# Mutating a minibinder against the Ornithogalum mosaic virus Peptidase C4 domain

The binder covers an exposed beta strand, part of the adjoining sheet and a nearby loop, a surface where hydrophobic side chains lie among charged ones. This patch belongs to the Peptidase C4 domain of the Ornithogalum mosaic virus genome polyprotein.

Target sequence: GKNLNRGLRDYNVVSNVVCRLTNESDGHSASLFGLGYGGYIITNRHLFKNNNGTLKVQSQHGDFIVKNTTQLKMVPVGKTDILIIRMPKDFPVLPQKLRFRAPANEDKVCLIASNFQERYVSSLVSETSSVYPVGNGEFWQHWISTKDGHCGLPLTSTKDGFIVGIHSLSTITNSKNFFASIPANFEEQYLAKLDQQDWTANWKYNPNEVSWNGLRLQE

Starting minibinder, 78 residues: MSEEERRELERFGRENEKIARRLLKKRGFTLEKLEAYKYGDEYYLTLLVNGKRIRMFANDRLDESGKDIDTIIDMVRR

In silico complex, binder last:
């Protein structure tokens, strides 16, 4: 029937572009995930709390090192915890098949990851979760169990397979989980105009530019 | 590619091969091959180290202190 077709979803389009990102600077290391989109990577702003180091990118499309992250060009996405990185020209061109939209209250989501560090690459799909907006909606709550380092993984709607956000933070004591939401018109304002964005080299992280709505990232 | 650009790329490759070979050997690793190439105004290195291929965007010389070599070794090990 009609409802059976809604339950079948190919998540390989998502898992194929999941990358592990490691930003290493003197004495500090942060590792989380990003989503490849052509020659670009979509990830959390807070990966670059320190932007004076080396970026390692690991994916099923190969491993890549950026020796000096200050040479990377970046554009923040509105007041969300989302950042777009313009990779160097010879970075592998990843598929541009992902679709993005703002979350809606009726969405059910799952996290999608790739197990690309094993001999056989596979898609990892979480349990489903309802979603709930925080404040003005730059962050939404989800209830999928996460571990340290799951930041950057996509929240994918089971309704249509669209990415509605990326995991952003968890509370330590309550295991509450929050994702940075994809803003309205993200595809039109950012992805359709990637060559026209205000790309900034030596981009400096400023947490005051994010609408935390009472949430705070644990340091 | 202009003759000047070709000369600059060749110098970049030679300088980085010298640095990489010395620092990797000191750490017990073998540089099997290093190739420099460019794409527009961006310079890259491909290194073959103990059988593993590492690709790096490296617009300037490898750090002689060994910072860049340590990063390469981390990727070679796992």
């Amino acid at each position: 029937g009609k409802n059976l077709n809604r339950g079948l979803r190919d998540y390989n389009v998502v898992s194929n572009v999941v990358c592990r990102l490691t930003n290493e600077s003197d004495g500090h290391s942060a590792s989380l995930f990003g989503l490849g989109y052509g020659g670009y990577i979509i990830t959390n702003r807070h990966l670059f709390k320190n932007n004076n180091g080396t970026l390692k990118v690991q994916s099923q499309h190969g491993d890549f090192i950026v020796k000096n992250t200050t040479q990377l060009k970046m554009v923040p996405v509105g007041k969300t915890d989302i950042l777009i990185i313009r990779m160097p020209k010879d970075f592998p061109v990843l598929p541009q098949k992902l679709r993005f939209r703002a979350p809606a209250n009726e969405d059910k989501v799952c996290l999608i990851a790739s197990n690309f560090q094993e001999r056989y690459v596979s898609s990892l799909v979480s349990e489903t979760s309802s979603v709930y907006p925080v404040g003005n909606g730059e962050f939404w709550q989800h209830w999928i169990s996460t571990k340290d380092g799951h930041c950057g993984l996509p929240l994918t709607s089971t309704k249509d397979g669209f990415i509605v956000g990326i995991h952003s933070l968890s509370t330590i004591t309550n295991s509450k989980n929050f994702f940075a939401s994809i803003p309205a018109n993200f595809e039109e304002q950012y992805l359709a105009k990637l060559d026209q964005q205000d790309w900034t080299a030596n981009w400096k992280y400023n947490p005051n530019e994010v609408s935390w709505n009472g949430l705070r990232l644990q340091e | 590619m202009s003759e000047e650009e070709r000369r600059e790329l060749e110098r970049f490759g030679r300088e980085n091969e010298k640095i990489a070979r010395r620092l990797l050997k000191k750490r017990g690793f073998t540089l099997e091959k290093l190739e420099a190439y460019k794409y527009g105004d961006e310079y890259y290195l491909t290194l073959l180290v103990n059988g593993k291929r590492i690709r790096m965007f490296a617009n300037d010389r490898l750090d002689e202190s060994g910072k860049d070599i340590d990063t390469i070794i981390d990727m070679v090990r796992r």

All structures and outcomes here come from computation, so they are plausible predictions that no measurement has verified. Each step mutates the parent, meaning the best design so far.

## Step 1: I19K, Y37R and N59G

In the binder, I19 in helix 1 has no lasting target contact, Y37 in strand 1 hydrogen-bonds to target D90, and loop residue N59 rests on target Q71. What happens when all three change?

Prediction: Computed binding stays about level, and the parent is kept. R37 forms a salt bridge with D90, while binder E42 lets go of target P88 and K89. Gains and losses may cancel.

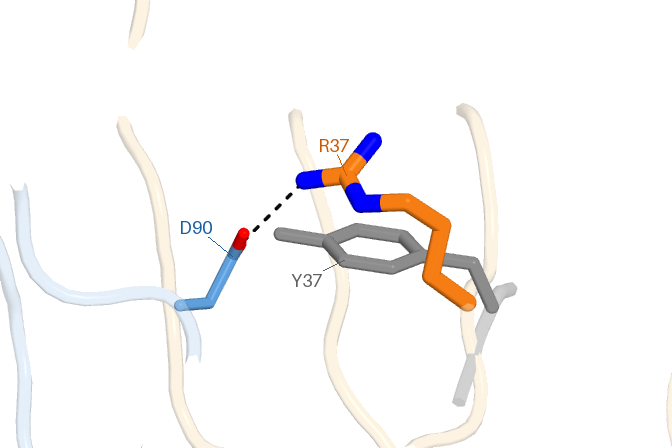
Y37R beside target D90, with the old side chain gray, the new one orange and target residues blue. Dashes in these pictures mark polar contacts in a single prediction; the text follows the consensus of the predictions, so the two can differ.

## Step 2: E42Q and N59G

Binder E42, in strand 2, touches target P88 and K89 and hydrogen-bonds to the K89 backbone. How does the design fare with glutamine here and glycine in place of N59, beside target Q71?

Prediction: Computed binding goes down sharply, and the binder has no reliable placement. N59G is tolerated in step 1, so suspicion falls on the loss of E42's charge, though neither mutation is tested alone.

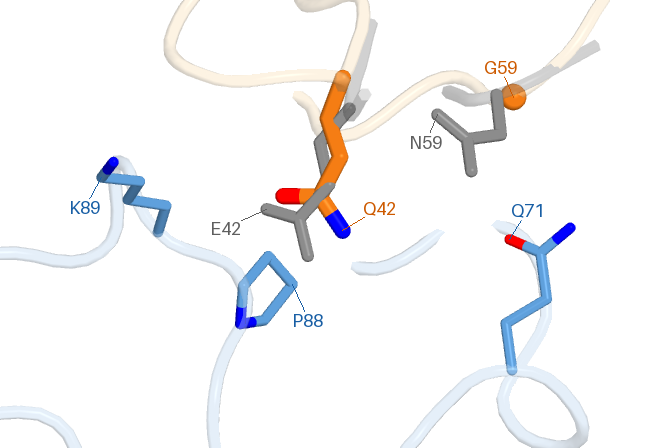
E42Q and N59G with target Q71, P88 and K89.

## Step 3: E42W, R55Y and M56Y

In binder strand 3, R55 lies against target F64 and forms a salt bridge with D90, while M56 touches target I65 and K67. What if both become aromatic, along with E42?

Prediction: The trio is expected to reduce affinity greatly, and no dependable complex emerges. Bulky rings may crowd the paired strands, but no single mutation can be blamed.

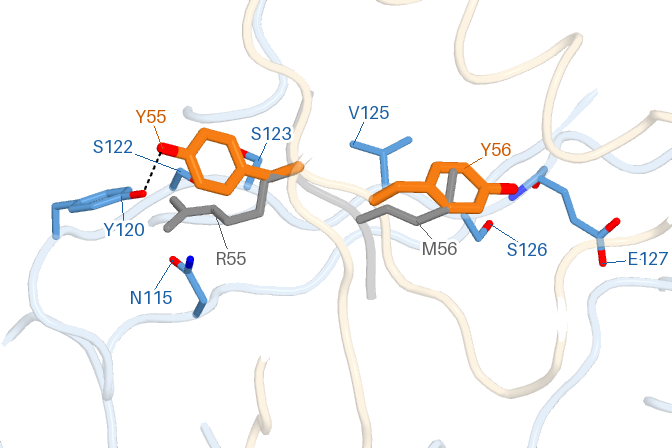
R55Y and M56Y, with the parent overlaid on the variant's pose, near target N115, Y120, S122 and E127.

## Step 4: E42W, R61Q and M75F

Binder loop residue R61 makes a backbone hydrogen bond to target K67, and M75 in helix 2 touches target K56, D63 and I65. What follows from mutating both together with E42?

Prediction: Predicted binding is much reduced. W42 finds target V66, Q71, L72 and P88, and Q61 and F75 keep the old contacts, but binder Y37 and Y39 lose their respective holds on target D90 and K89. The added bulk may displace strand 1.

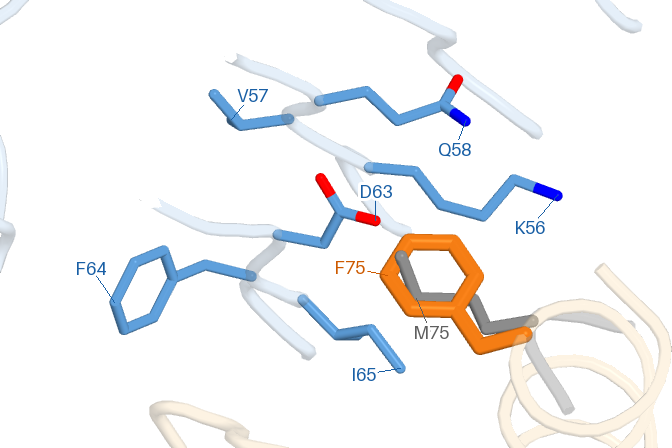
M75F with target K56, Q58, D63, F64 and I65.

## Step 5: T71N

T71, in binder helix 2, sits against target K56 and I65. What does asparagine do here?

Prediction: Computed binding goes up substantially, and this design becomes the parent. N71 hydrogen-bonds to target T54 and K56, and binder D74 is no longer close to the like-charged target E24. An amide probably suits this polar part of the sheet better than the shorter, branched threonine.

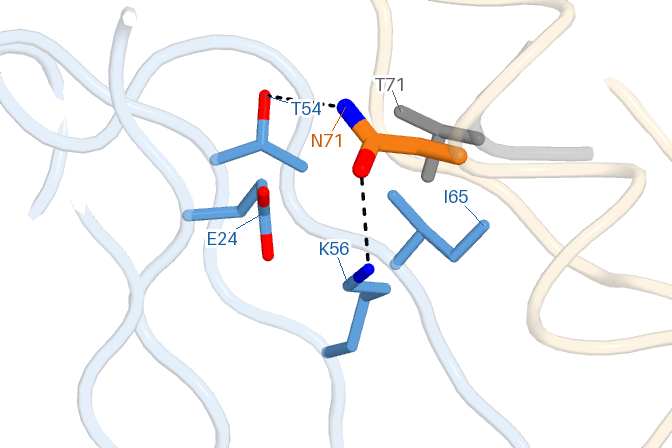
T71N with target E24, T54, K56 and I65.

## Step 6: D74W

Binder D74, also in helix 2, now forms a salt bridge with target K56. How does tryptophan compare?

Prediction: Predicted binding is essentially unchanged, so D74 stays. The ring lies against target T22, K56 and Q58, perhaps repaying the loss of that salt bridge and of another between binder K52 and target D63.

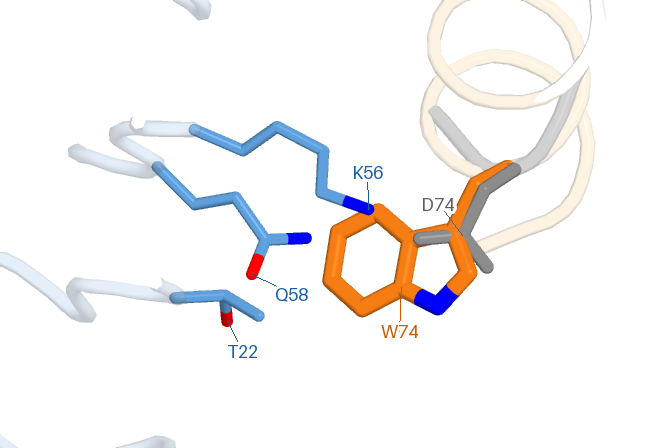
D74W with target T22, K56 and Q58.

## Step 7: D60Q

Binder loop residue D60 pairs its charge with target K67. What is the effect of a neutral glutamine?

Prediction: Computed binding hardly moves, and the parent stands. Q60 only grazes target K67, N68 and Q71. The salt bridge may be dispensable because binder D68 also pairs with K67.

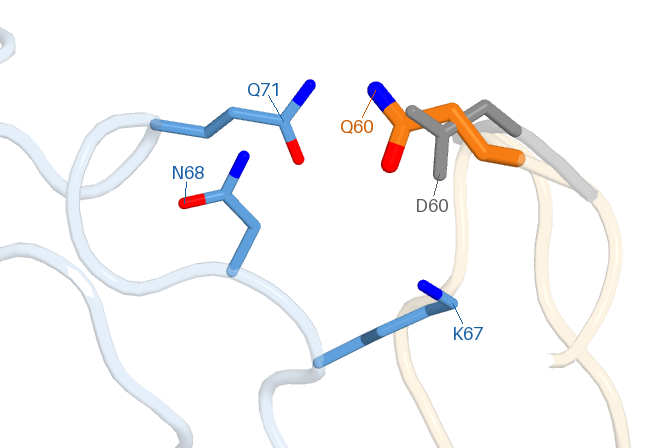
D60Q with target K67, N68 and Q71.

## Step 8: D68Y

D68, in binder helix 2, rests against target K67 and forms a salt bridge with it. What if it becomes tyrosine?

Prediction: The mutation is predicted to diminish binding severely, leaving the binder's position uncertain. A small acid seems to matter here, whether for its charge, its fit or both.

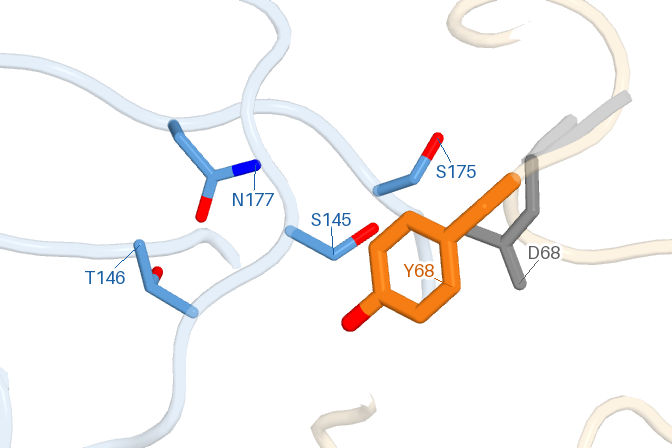
D68Y, with the parent overlaid on the variant's pose, near target S145, T146, S175 and N177.

## Step 9: Y37R, R55K and D68E

Binder Y37 and R55 both engage target D90, and D68 engages target K67. What comes of three mutations, two of which preserve charge?

Prediction: Computed binding drops steeply, with no convincing bound arrangement. Since Y37R is tolerated in step 1, side-chain length or shape at 55 or 68 probably matters as well as charge.

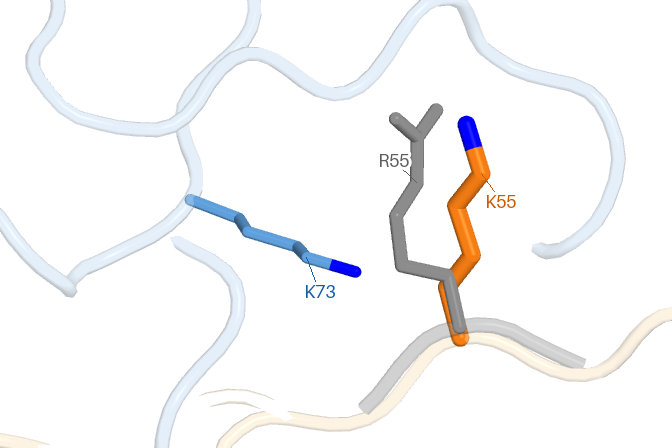
R55K, with the parent overlaid on the variant's pose, near target K73.

## Step 10: Y39W

Y39, in binder strand 1, leans on target K89 and D90. Does a larger ring make a difference?

Prediction: Expected affinity is about the same, and Y39 stays. W39 touches the same two residues, suggesting that its extra area finds little more to cover.

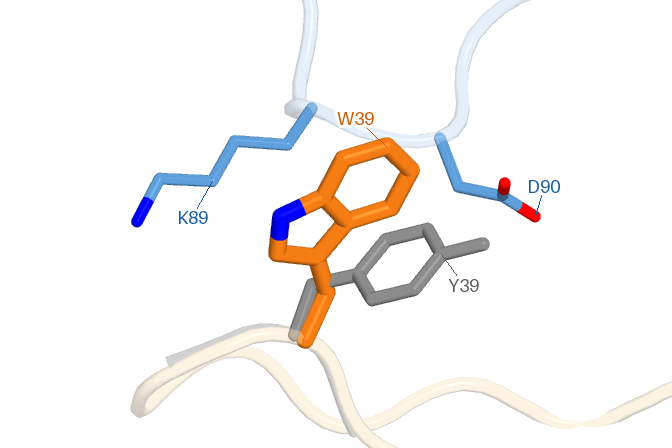
Y39W with target K89 and D90.

## Step 11: Y44F and N59G

Y44, in binder strand 2, contacts target F64, P88 and D90 and hydrogen-bonds to the backbone of K89 and D90. Binder N59 now just brushes target Q71. What happens when both are trimmed?

Prediction: Predicted binding is reduced. F44 keeps the ring contacts but loses the hydrogen bonds, and binder Y37 leaves target D90. The missing hydroxyl is the likelier cause, although G59 may contribute.

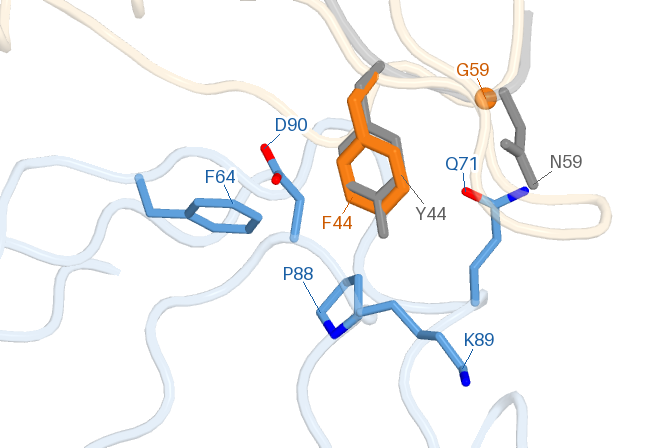
Y44F and N59G with target F64, Q71, P88, K89 and D90.

## Step 12: M56W

Binder M56 lies across target I65 and K67. How does tryptophan fare in this strand 3 position?

Prediction: A large loss of affinity is expected, and the complex cannot be modelled with confidence. As tyrosine here also accompanies a large drop in step 3, the space may suit a flexible chain better than a rigid ring.

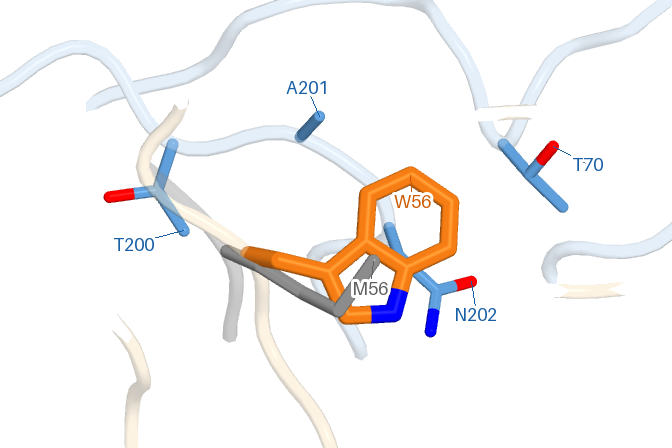
M56W, with the parent overlaid on the variant's pose, near target T70, T200, A201 and N202.

## Step 13: Y37R

Binder Y37 touches target D90 and hydrogen-bonds to it. What does arginine do on its own?

Prediction: Predicted binding is virtually unchanged, and the parent remains. As in step 1, R37 gains a salt bridge to D90 while binder E42 loses target P88 and K89, apparently an even trade.

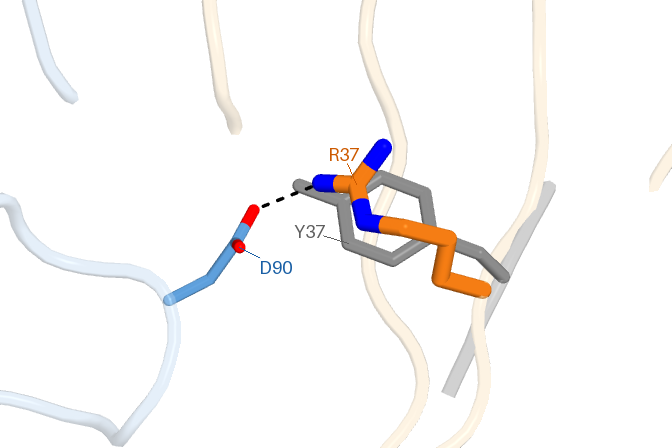
Y37R with target D90.

## Step 14: Y37R and M75L

Binder M75 now touches target K56, Q58, D63 and I65. What if leucine replaces it while arginine replaces Y37 beside target D90?

Prediction: The pair is predicted to boost binding, and both mutations enter the parent. R37 pairs with D90, and L75 keeps target K56, Q58 and I65 but leaves D63. Because Y37R alone is neutral, the gain points to M75L, at least alongside R37. Compact leucine may sit more neatly on the sheet.

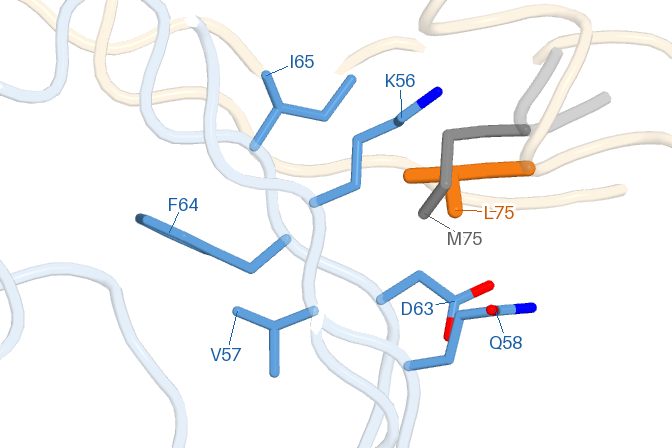
M75L with target K56, Q58, D63, F64 and I65.

## Step 15: R11K

R11, in binder helix 1, makes no persistent contact with the target. Does lysine change anything?

Prediction: Computed binding holds steady, and the mutation is not kept. K11 has no lasting contact either. Binder R78 gains a hydrogen bond to target Q58, without evident benefit.

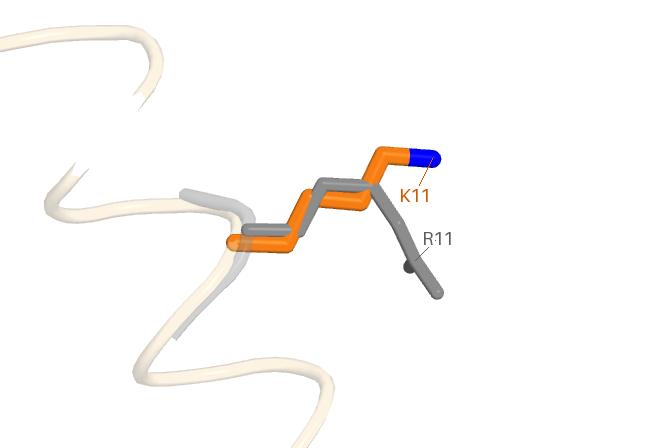
R11K, with no target residue near enough to draw.

## Step 16: I54H, M56I and F57M

Along binder strand 3, I54 touches target I65, and M56 touches I65 and K67. F57 meets target F64, V66, Q71 and P88, and its backbone hydrogen-bonds to those of I65 and K67. What results from replacing all three?

Prediction: Computed binding goes down a long way. H54 turns to target D63, which loses its salt bridge with binder K52. I56 keeps its contacts, but M57 retains only P88 and the backbone bond to I65. Poorer hydrophobic cover and altered strand pairing are plausible causes, though the mutations cannot be separated.

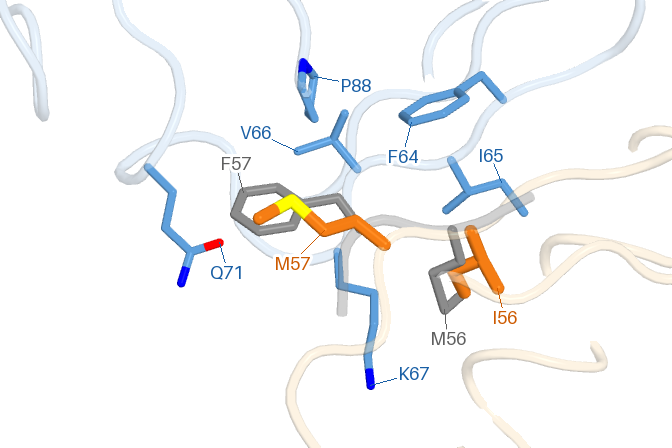
F57M and M56I with target F64, I65, V66, K67, Q71 and P88.

## Step 17: Y39Q and L62A

Binder Y39 rests on target K89 and D90 and now hydrogen-bonds to D90, while loop residue L62 only skims target K67. How do smaller side chains compare?

Prediction: These mutations are expected to reduce affinity. Q39 keeps K89 but loses D90, and A62 still skims K67. The lost tyrosine may be responsible, although alanine could also loosen the binder's loop.

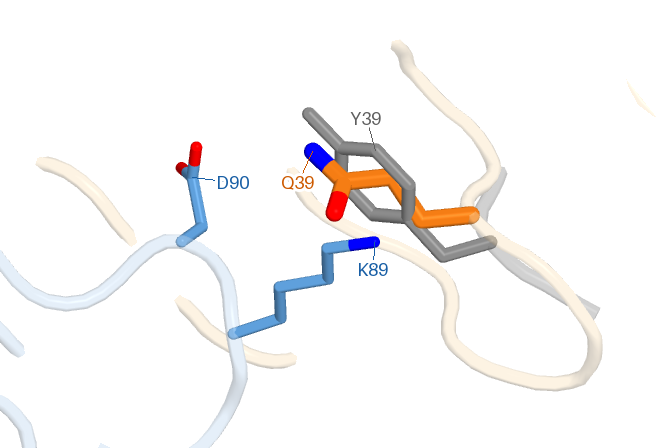
Y39Q with target K89 and D90.

## Step 18: R11K, L34F and F57L

Neither binder R11 nor L34, in strand 1, holds a target contact, whereas F57 covers target F64, V66, Q71 and P88. What is the combined effect of mutating them?

Prediction: Predicted binding is slightly improved, and all three mutations are kept. L57 gives up Q71 but preserves the hydrophobic contacts and both backbone bonds, while binder N59 gains a hydrogen bond to Q71. K11 and F34 make no stable target contact. R11K alone is neutral, so the gain may come from the fit of L57 or an indirect effect of F34.

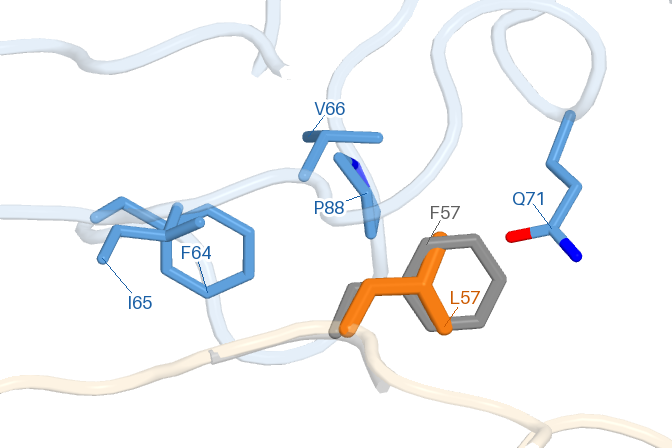
F57L with target F64, I65, V66, Q71 and P88.

## The final design

The best design carries R11K, L34F, Y37R, F57L, T71N and M75L. Its computed binding is far better than that of the starting design, and its interface is modelled with confidence.

Final sequence: MSEEERRELEKFGRENEKIARRLLKKRGFTLEKFEARKYGDEYYLTLLVNGKRIRMLANDRLDESGKDIDNIIDLVRR

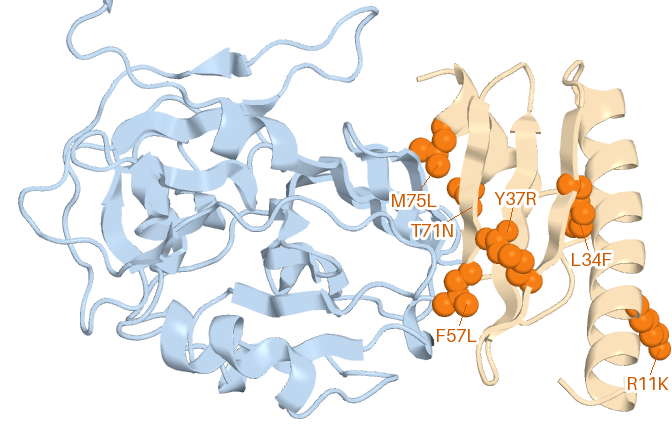
The final complex, with the target pale blue, the binder pale orange and side chains that differ from the start as orange spheres.

## What this target wants from a binder

The predictions favor a binder strand whose backbone pairs with target I65 and K67 through positions 55 and 57. Hydrophobic side chains surround this pairing: I54 and a flexible M56 over target I65, and leucine or phenylalanine at 57 against target F64, V66 and P88.

On binder helix 2, they favor aspartate at 68 for target K67, asparagine at 71 to hydrogen-bond with target K56, and leucine at 75 over target K56 and I65. T71N gives the clearest predicted gain from one mutation. Around target K89 and D90, the favored binder has tyrosines at 39 and 44 and arginine at 55, while position 37 accepts tyrosine or arginine. Tryptophan at 39 or 74 and glutamine at 60 make little difference.

The predictions argue most directly against large rings at binder positions 56 and 68. More tentatively, because these mutations come in groups, they discourage replacing E42 or R55, removing the ring at 39 or the hydroxyl at 44, and changing several strand 3 residues at once.